# Binder substitutions against a branched-chain amino acid transport ATP-binding protein

The site posed the problem of covering exposed aromatic and aliphatic side chains while accommodating the polar backbone, asparagines and arginines among them. It lay largely on loops of the target, the branched-chain amino acid transport system ATP-binding protein from Burkholderiaceae.

Target sequence: MSCPPLLQILALAAARGATAVLDDVSLSVAPGSTACVLGEPGAGKSTLLMTVAGLVRPSRGSIRFAGEEIRRKRANEIAARGIAWVPQNRLLFRNLSVRENLLAYVWREPDRARVEADAARLFERFPRLGARAQESACQLSSSDQQLLAIGRALMSRPTMLLIDDPTADLPPGTADDICAWLAELNRDGIGVLLGAREPHTPLLRLASDAYRLAQGRIVSGGERRTSDSPLRGGRPAPSPRPT

Starting design, a helical minibinder of 75 residues: MKKLKEWGVTPNEENLEIYNYFTEYFGEKPGEIDFFRYVRANSDKNEVKQVFFLKTDEEADELLKKIDEEIKEFE

Computed backbone of the complex, before any changes:
Amino acid sequence: MSCPPLLQILALAAARGATAVLDDVSLSVAPGSTACVLGEPGAGKSTLLMTVAGLVRPSRGSIRFAGEEIRRKRANEIAARGIAWVPQNRLLFRNLSVRENLLAYVWREPDRARVEADAARLFERFPRLGARAQESACQLSSSDQQLLAIGRALMSRPTMLLIDDPTADLPPGTADDICAWLAELNRDGIGVLLGAREPHTPLLRLASDAYRLAQGRIVSGGERRTSDSPLRGGRPAPSPRPT
Amino acid sequence: MKKLKEWGVTPNEENLEIYNYFTEYFGEKPGEIDFFRYVRANSDKNEVKQVFFLKTDEEADELLKKIDEEIKEFE
């Protein structure tokens, strides 16, 4: 039996002001898995992620998260349900310390022991950030700023991450580190929907589903793995894997 | 934009999107405070004038003082 999707988007349409951006977009993300939406700048990737996050209101379609329709919910209600968003521009507090940035979204959380334990775990995972915890975030490399932005989003303990172009313009080693980290999060049951400008091997290897978005429409993709469902009039499995 | 409306200022388009992100994601009051922290952490006085369409350093100083008071009072 297949698991129900963690996120299901059906026939979604959305605009930015008067400009239609998304039209008839459908995709899904399984629990503990990563789906990747590939497209050129302007294809609608950021708008898609913002629409799921509740920052853009769709004009048509549905968005179900953990079986609940969320298309009309406000962003804070969606965030409270466990969706976190990492924007492309990161929105770091440049003149605040690394630690202050990491804690910025949870400073009102009453369980301070949990917050401190989560921050310590982040710094154990990335000791380079921990070593610089008291330094201003603007002193970090672009690679470390990206890690910090993802870490900050994880402090709210989401069940799903929306990540806008997480490896853009970063060195290959950092891209590998981010993909390995996302795979760890998948194993912990956290779903990921990410947008990427160009395919690169670590992202494609990580993603269980890849979709190509062009001019606001899904033009290809949806299942990168061999289908296990006979209900769709099954085709033979993909070609045998050479070794 | 409760306090910004009260003060008669509006962020520029880019920062209005950032303001909306914080207030939508964190709630109106906590998100507005987080936006104020963002502005203070990311903008010098000349940049603040650009963010809020202010013409003089005095206007910027007055606004920054109000921003600092709101952050302090909330904490």
């Amino acid at each position: 039996m297949s698991c129900p999707p963690l996120l299901q988007i059906l026939a979604l349409a959305a605009a930015r002001g008067a400009t239609a951006v998304l039209d008839d977009v459908s995709l899904s993300v399984a629990p503990g898995s990563t789906a990747c939406v590939l497209g050129e700048p302007g294809a609608g990737k950021s708008t898609l992620l913002m629409t799921v996050a509740g920052l853009v209101r769709p004009s048509r379609g549905s968005i179900r998260f953990a079986g609940e329709e969320i298309r009309r919910k406000r962003a804070n209600e969606i965030a409270a349900r466990g969706i976190a968003w990492v924007p492309q521009n990161r929105l770091l507090f440049r003149n605040l310390s690394v630690r202050e940035n990491l804690l910025a979204y949870v400073w009102r959380e009453p369980d301070r022991a949990r917050v401190e334990a989560d921050a310590a775990r982040l710094f154990e995972r990335f000791p380079r950030l921990g070593a610089r915890a008291q330094e201003s975030a603007c002193q970090l490399s672009s690679s470390d700023q990206q890690l910090l932005a993802i870490g900050r989003a994880l402090m709210s303990r989401p069940t799903m991450l929306l990540i806008d172009d997480p490896t853009a313009d970063l060195p290959p080693g950092t891209a590998d580190d981010i993909c390995a980290w996302l795979a760890e999060l998948n194993r912990d049951g956290i779903g990921v929907l990410l947008g990427a400008r160009e395919p690169h091997t670590p992202l494609l290897r990580l993603a269980s589903d890849a979709y190509r978005l062009a001019q606001g429409r899904i033009v290809s993709g949806g299942e990168r793995r061999t289908s296990d469902s006979p209900l769709r009039g099954g085709r033979p499995a993909p070609s045998p894997r050479p070794t | 934009m409760k306090k910004l409306k009260e003060w008669g200022v509006t962020p520029n388009e880019e920062n209005l999107e950032i303001y909306n992100y914080f207030t939508e994601y964190f709630g109106e009051k906590p998100g507005e405070i987080d936006f104020f922290r963002y502005v203070r952490a990311n903008s010098d006085k000349n940049e603040v004038k650009q963010v809020f369409f202010l013409k003089t350093d005095e206007e910027a100083d007055e606004l920054l003082k109000k921003i600092d008071e709101e952050i302090k009072e909330f904490e």

All structures were predictions, and the binding outcomes were computed from them rather than measured. Each variant was made from the running best binder, initially the starting design, and compared with it.

1. The binder with glutamate 24 to aspartate and arginine 37 to leucine was predicted to underperform the running best. Binder Glu24 had formed a backbone-to-backbone hydrogen bond with target Asn76, and binder Arg37 had rested against target Phe93 and Trp107. The variant could not be placed reliably on the target, and the loss could not be assigned to either substitution.

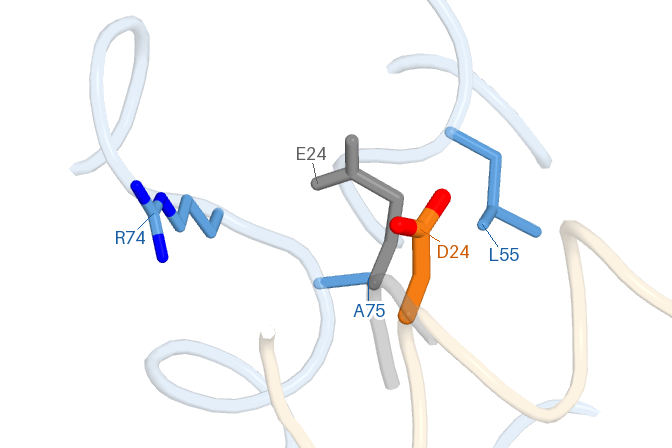
Glutamate 24 to aspartate near target Leu55, Arg74 and Ala75, with the old side chain gray, the new one orange and target residues blue. Each close-up shows one of several predicted models, with close polar atoms joined by dashes; only those that persist from model to model count as bonds in the text.

2. The effect of phenylalanine 74 to tyrosine on predicted binding was positive. In binder helix 5, Phe74 had contacted target Trp107 and Arg108. Tyr74 kept only the Trp107 contact, but binder Asp34 gained a hydrogen bond to that tryptophan. The more polar ring may have suited this edge of the site while preserving aromatic packing. The substitution was carried forward.

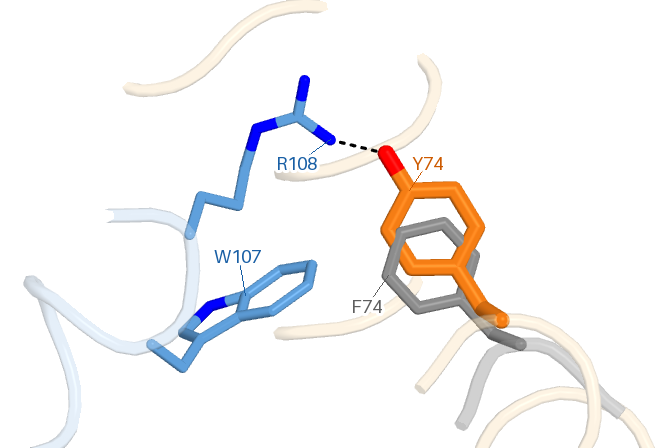
Phenylalanine 74 to tyrosine, with target Trp107 and Arg108.

3. With phenylalanine 26 to tryptophan, predicted affinity decreased relative to the running best. Phe26, in binder helix 2, had lain against target Tyr105. The variant gave no dependable binding geometry, possibly because the larger indole did not fit there.

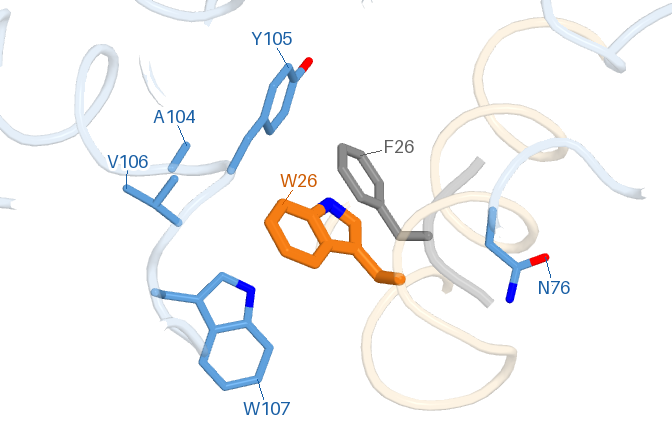
Phenylalanine 26 to tryptophan, with target Asn76, Tyr105 and Trp107.

4. The binder with glutamate 24 to phenylalanine and tyrosine 74 to arginine was predicted to fall far below the running best. The substitutions put a bulky ring on the residue hydrogen-bonded to target Asn76 and removed an aromatic partner of target Trp107. Either could have been costly, and the new contacts were uncertain.

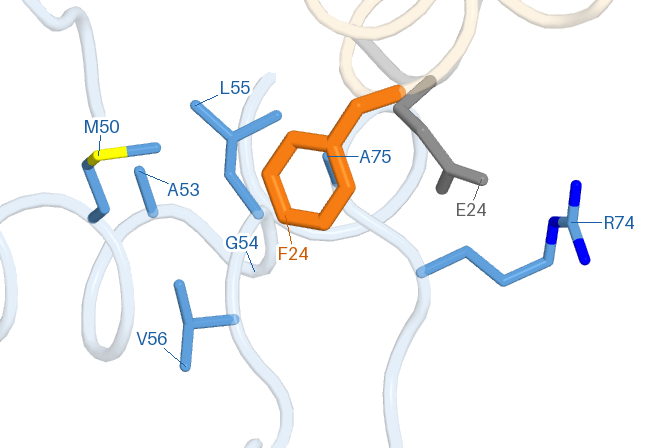
Glutamate 24 to phenylalanine, overlaid on the earlier pose, with target Leu55, Arg74 and Ala75.

5. The effect of aspartate 34 to glycine on modelled binding was strongly negative. Asp34, in binder helix 3, had hydrogen-bonded to target Trp107, and no reliable complex emerged without it. Glycine removed the side chain and may also have loosened the helix.

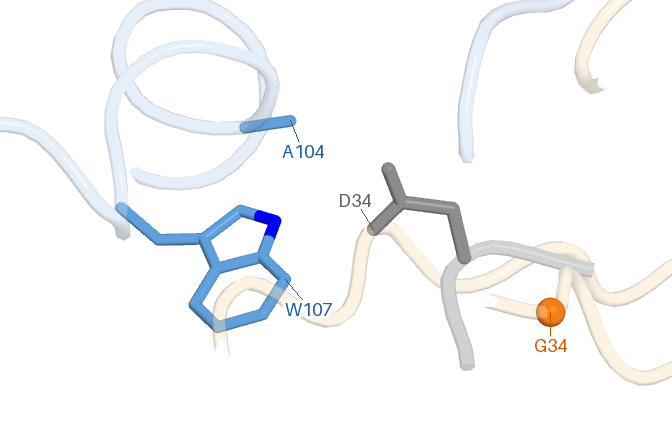
Aspartate 34 to glycine, overlaid on the earlier pose, with target Ala104 and Trp107.

6. With phenylalanine 22 to valine and alanine 41 to leucine, computed affinity decreased sharply. Binder Phe22 had contacted target Phe93 and Tyr105, while binder Ala41 had touched Phe93 and hydrogen-bonded through its backbone to target Asn95. The variant's placement was uncertain, leaving lost aromatic packing and crowding of the target loop as possible causes.

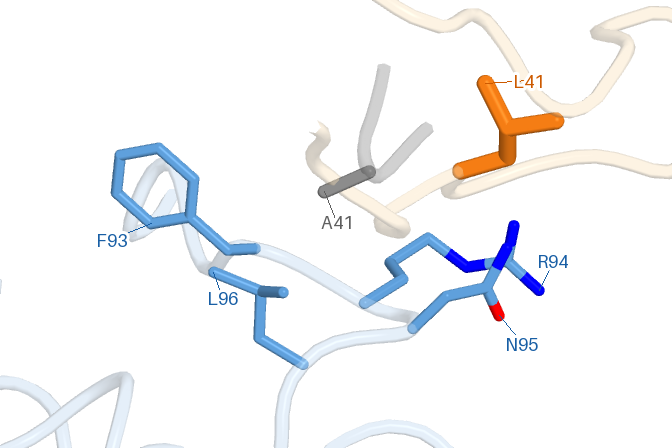
Alanine 41 to leucine, overlaid on the earlier pose, with target Phe93, Arg94, Asn95 and Leu96.

7. The binder with phenylalanine 22 to valine alone was predicted to underperform the running best by a wide margin. It too lacked a well-defined complex, so this substitution sufficed for a large loss, and the effect of binder Leu41 remained unknown. Valine was probably too short to replace a ring that reached both target Phe93 and Tyr105.

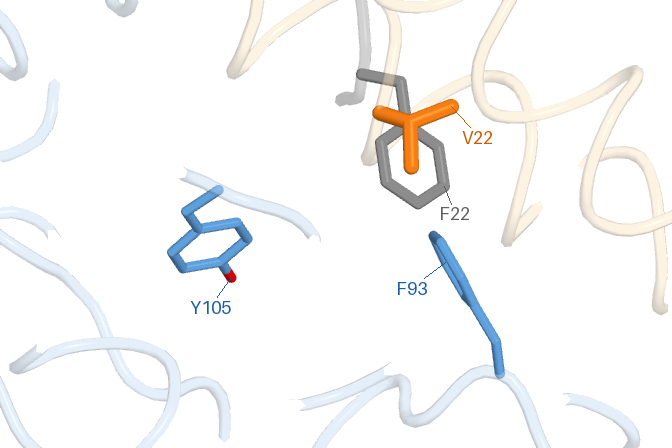
Phenylalanine 22 to valine, with target Phe93 and Tyr105.

8. The effect of arginine 37 to methionine and tyrosine 38 to valine on predicted binding was negative. Both original residues, in binder helix 3, had contacted target Phe93, and Tyr38 had also met target Leu91. The binder adopted a different pose, in which Met37 made no consistent contact and Val38 only grazed target Leu96. The original pair may have helped to hold the helix over Phe93.

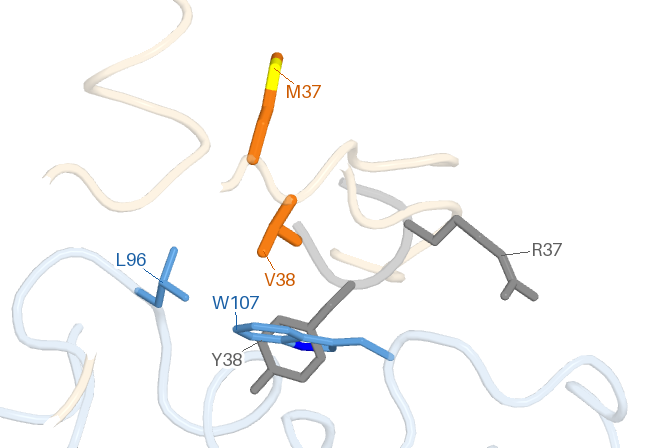
Tyrosine 38 to valine and arginine 37 to methionine, with target Leu96 and Trp107 and the old binder overlaid on the new pose.

9. With glutamate 24 to aspartate alone, predicted affinity decreased relative to the running best. The variant could not be positioned with confidence, although the charge was unchanged. Because the bond to target Asn76 had used the binder backbone, it did not readily explain the loss. Aspartate's lower helix propensity may have disturbed binder helix 2.

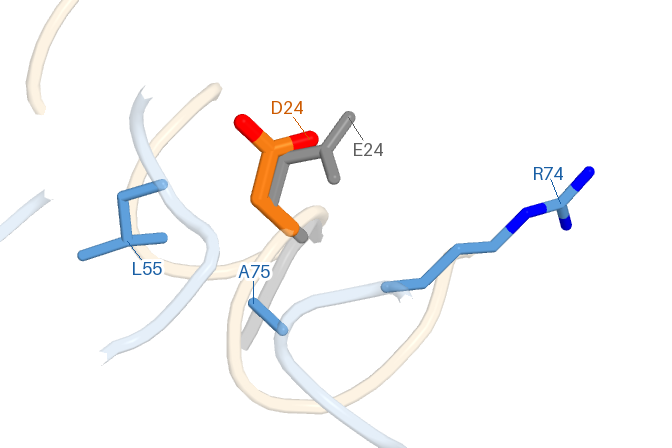
Glutamate 24 to aspartate, with target Leu55, Arg74 and Ala75.

10. The binder with glutamate 24 to valine was predicted to bind far more weakly than the running best. Its contacts could not be established. Valine is uncharged, branches close to the backbone and favors helices less than glutamate does, so it may have upset the backbone pairing with target Asn76.

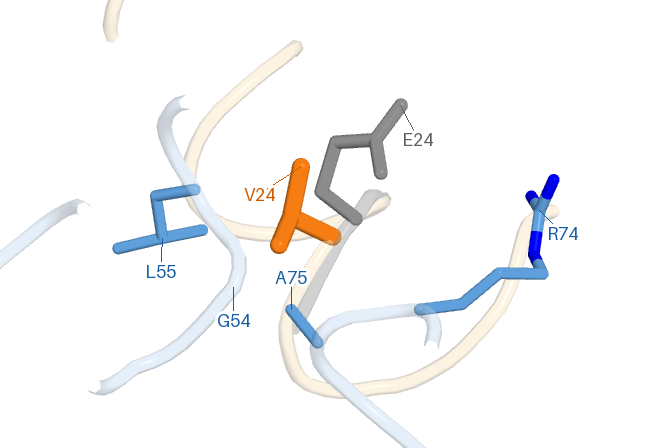
Glutamate 24 to valine, overlaid on the earlier pose, with target Gly54, Leu55, Arg74 and Ala75.

11. The effect of glycine 27 to glutamine on computed binding was negative. Gly27, in a binder loop, had only brushed target Asn76, yet the variant had no reliable placement. So light a contact explained little, and the loop may have needed glycine's small size or backbone freedom.

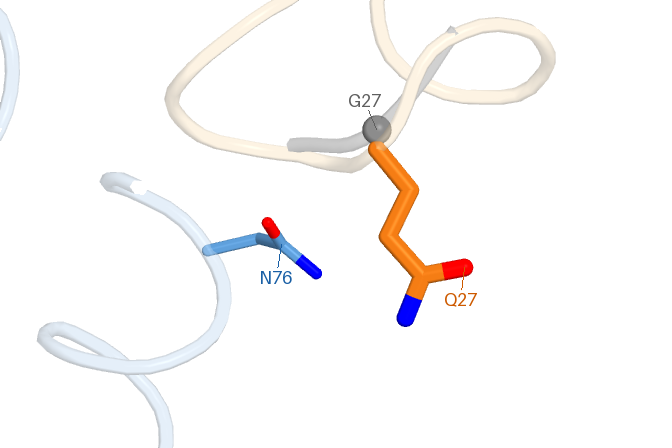
Glycine 27 to glutamine, with target Asn76.

12. With aspartate 34 to leucine and valine 51 to alanine, predicted affinity increased greatly. Binder position 34 exchanged its hydrogen bond to target Trp107 for packing against target Phe93 and Tyr105, while binder Phe22 lost contact with Phe93. Position 51, in binder helix 4, made no consistent target contact before or after. Leucine plausibly offered the aromatic patch a nonpolar surface that neither aspartate nor glycine could, although its effect was not isolated. Both substitutions were carried forward.

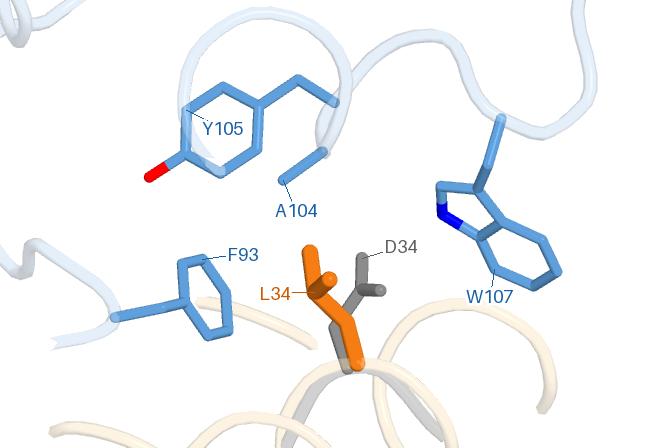
Aspartate 34 to leucine, with target Phe93, Ala104, Tyr105 and Trp107.

13. The binder with proline 30 to leucine was predicted to roughly match the running best. Pro30, in binder helix 3, had sat against target Trp107 and Arg108, which Leu30 only skimmed. Target Phe93 regained binder Phe22 but lost binder Leu34. Binder Tyr25 gained a hydrogen bond to the backbone of target Trp85, and binder Tyr74 reached Arg108. These changes appeared to cancel, and Pro30 was retained.

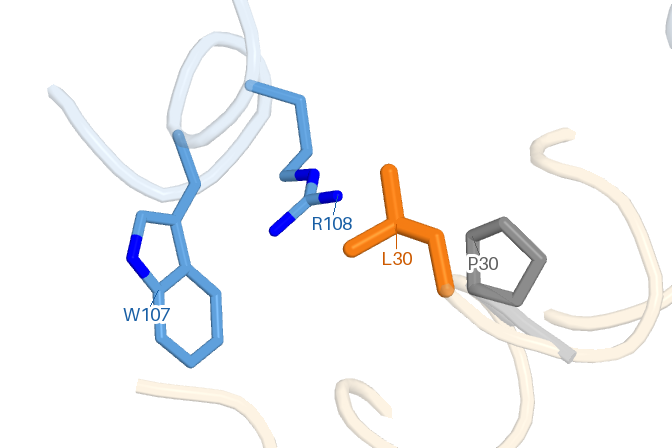
Proline 30 to leucine, with target Trp107 and Arg108.

14. The effect of tyrosine 25 to isoleucine on predicted binding was positive. In binder helix 2, Tyr25 had contacted target Ala79 and hydrogen-bonded to the backbone of target Ile83, whereas Ile25 lay against target Leu55. Binder Phe22 regained target Phe93, and binder Leu34 lost its packing with target Phe93 and Tyr105. The compact aliphatic side chain may have seated the helix better. The substitution was carried forward.

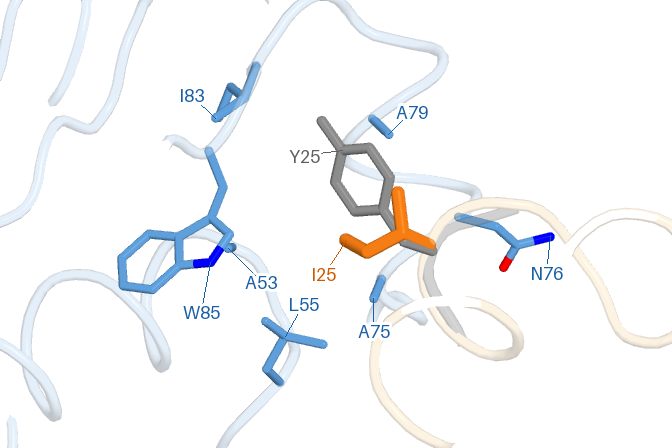
Tyrosine 25 to isoleucine, with target Leu55, Ala79, Ile83 and Trp85.

15. With tyrosine 21 to tryptophan and arginine 37 to phenylalanine, computed affinity was about level with the running best. Binder Trp21 kept tyrosine's contacts with target Leu55, Trp85 and Leu91 and added Met50, while binder Phe37 met target Phe93 as arginine had. Binder Ile25 gained target Trp85, but binder Pro30 and Leu34 lost their packing with target Trp107. Gains on one side of the site may have offset losses on the other, and neither substitution was kept.

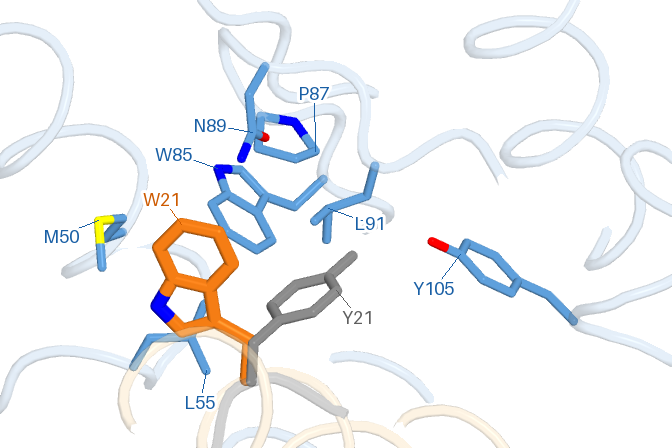
Tyrosine 21 to tryptophan, with target Met50, Leu55, Trp85 and Leu91.

The best design overall was variant 14, which combined tyrosine 25 to isoleucine, aspartate 34 to leucine, valine 51 to alanine and phenylalanine 74 to tyrosine. Its interface was modelled with confidence, and it was predicted to bind far better than the starting design.

Final sequence: MKKLKEWGVTPNEENLEIYNYFTEIFGEKPGEILFFRYVRANSDKNEVKQAFFLKTDEEADELLKKIDEEIKEYE

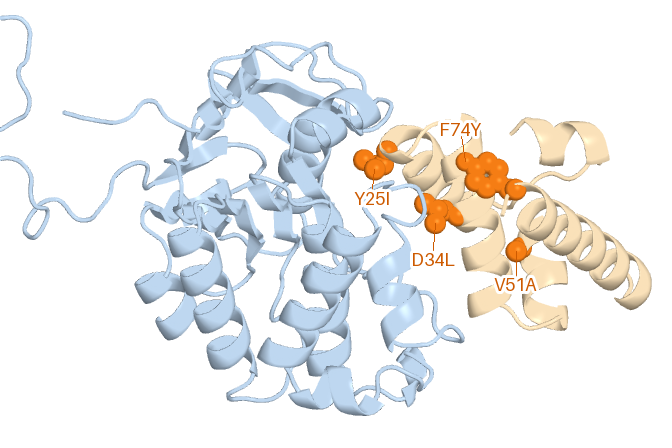
The whole final complex, with the target pale blue, the binder pale orange and side chains that differ from the start as orange spheres.

The predictions favored a binder that covered the target's nonpolar residues mainly with helices 2 and 3. Aromatic binder residues supplied much of this surface: Tyr21 against target Leu55, Trp85 and Leu91, Phe22 against Phe93 and Tyr105, Phe26 against Tyr105, and Tyr38 against Leu91 and Phe93. Isoleucine was preferred to tyrosine at binder position 25. Target Trp107 was covered by binder Pro30, Tyr74 and Leu34, the last introduced only together with Ala51. Backbone hydrogen bonds from binder Glu24 and Ala41 to target Asn76 and Asn95, respectively, provided polar anchors.

The predictions disfavored valine at binder position 22, aspartate or valine at 24, tryptophan at 26, glutamine at 27, glycine at 34, and methionine at 37 paired with valine at 38. Leucine at 30, or tryptophan at 21 together with phenylalanine at 37, was tolerated but brought no predicted gain.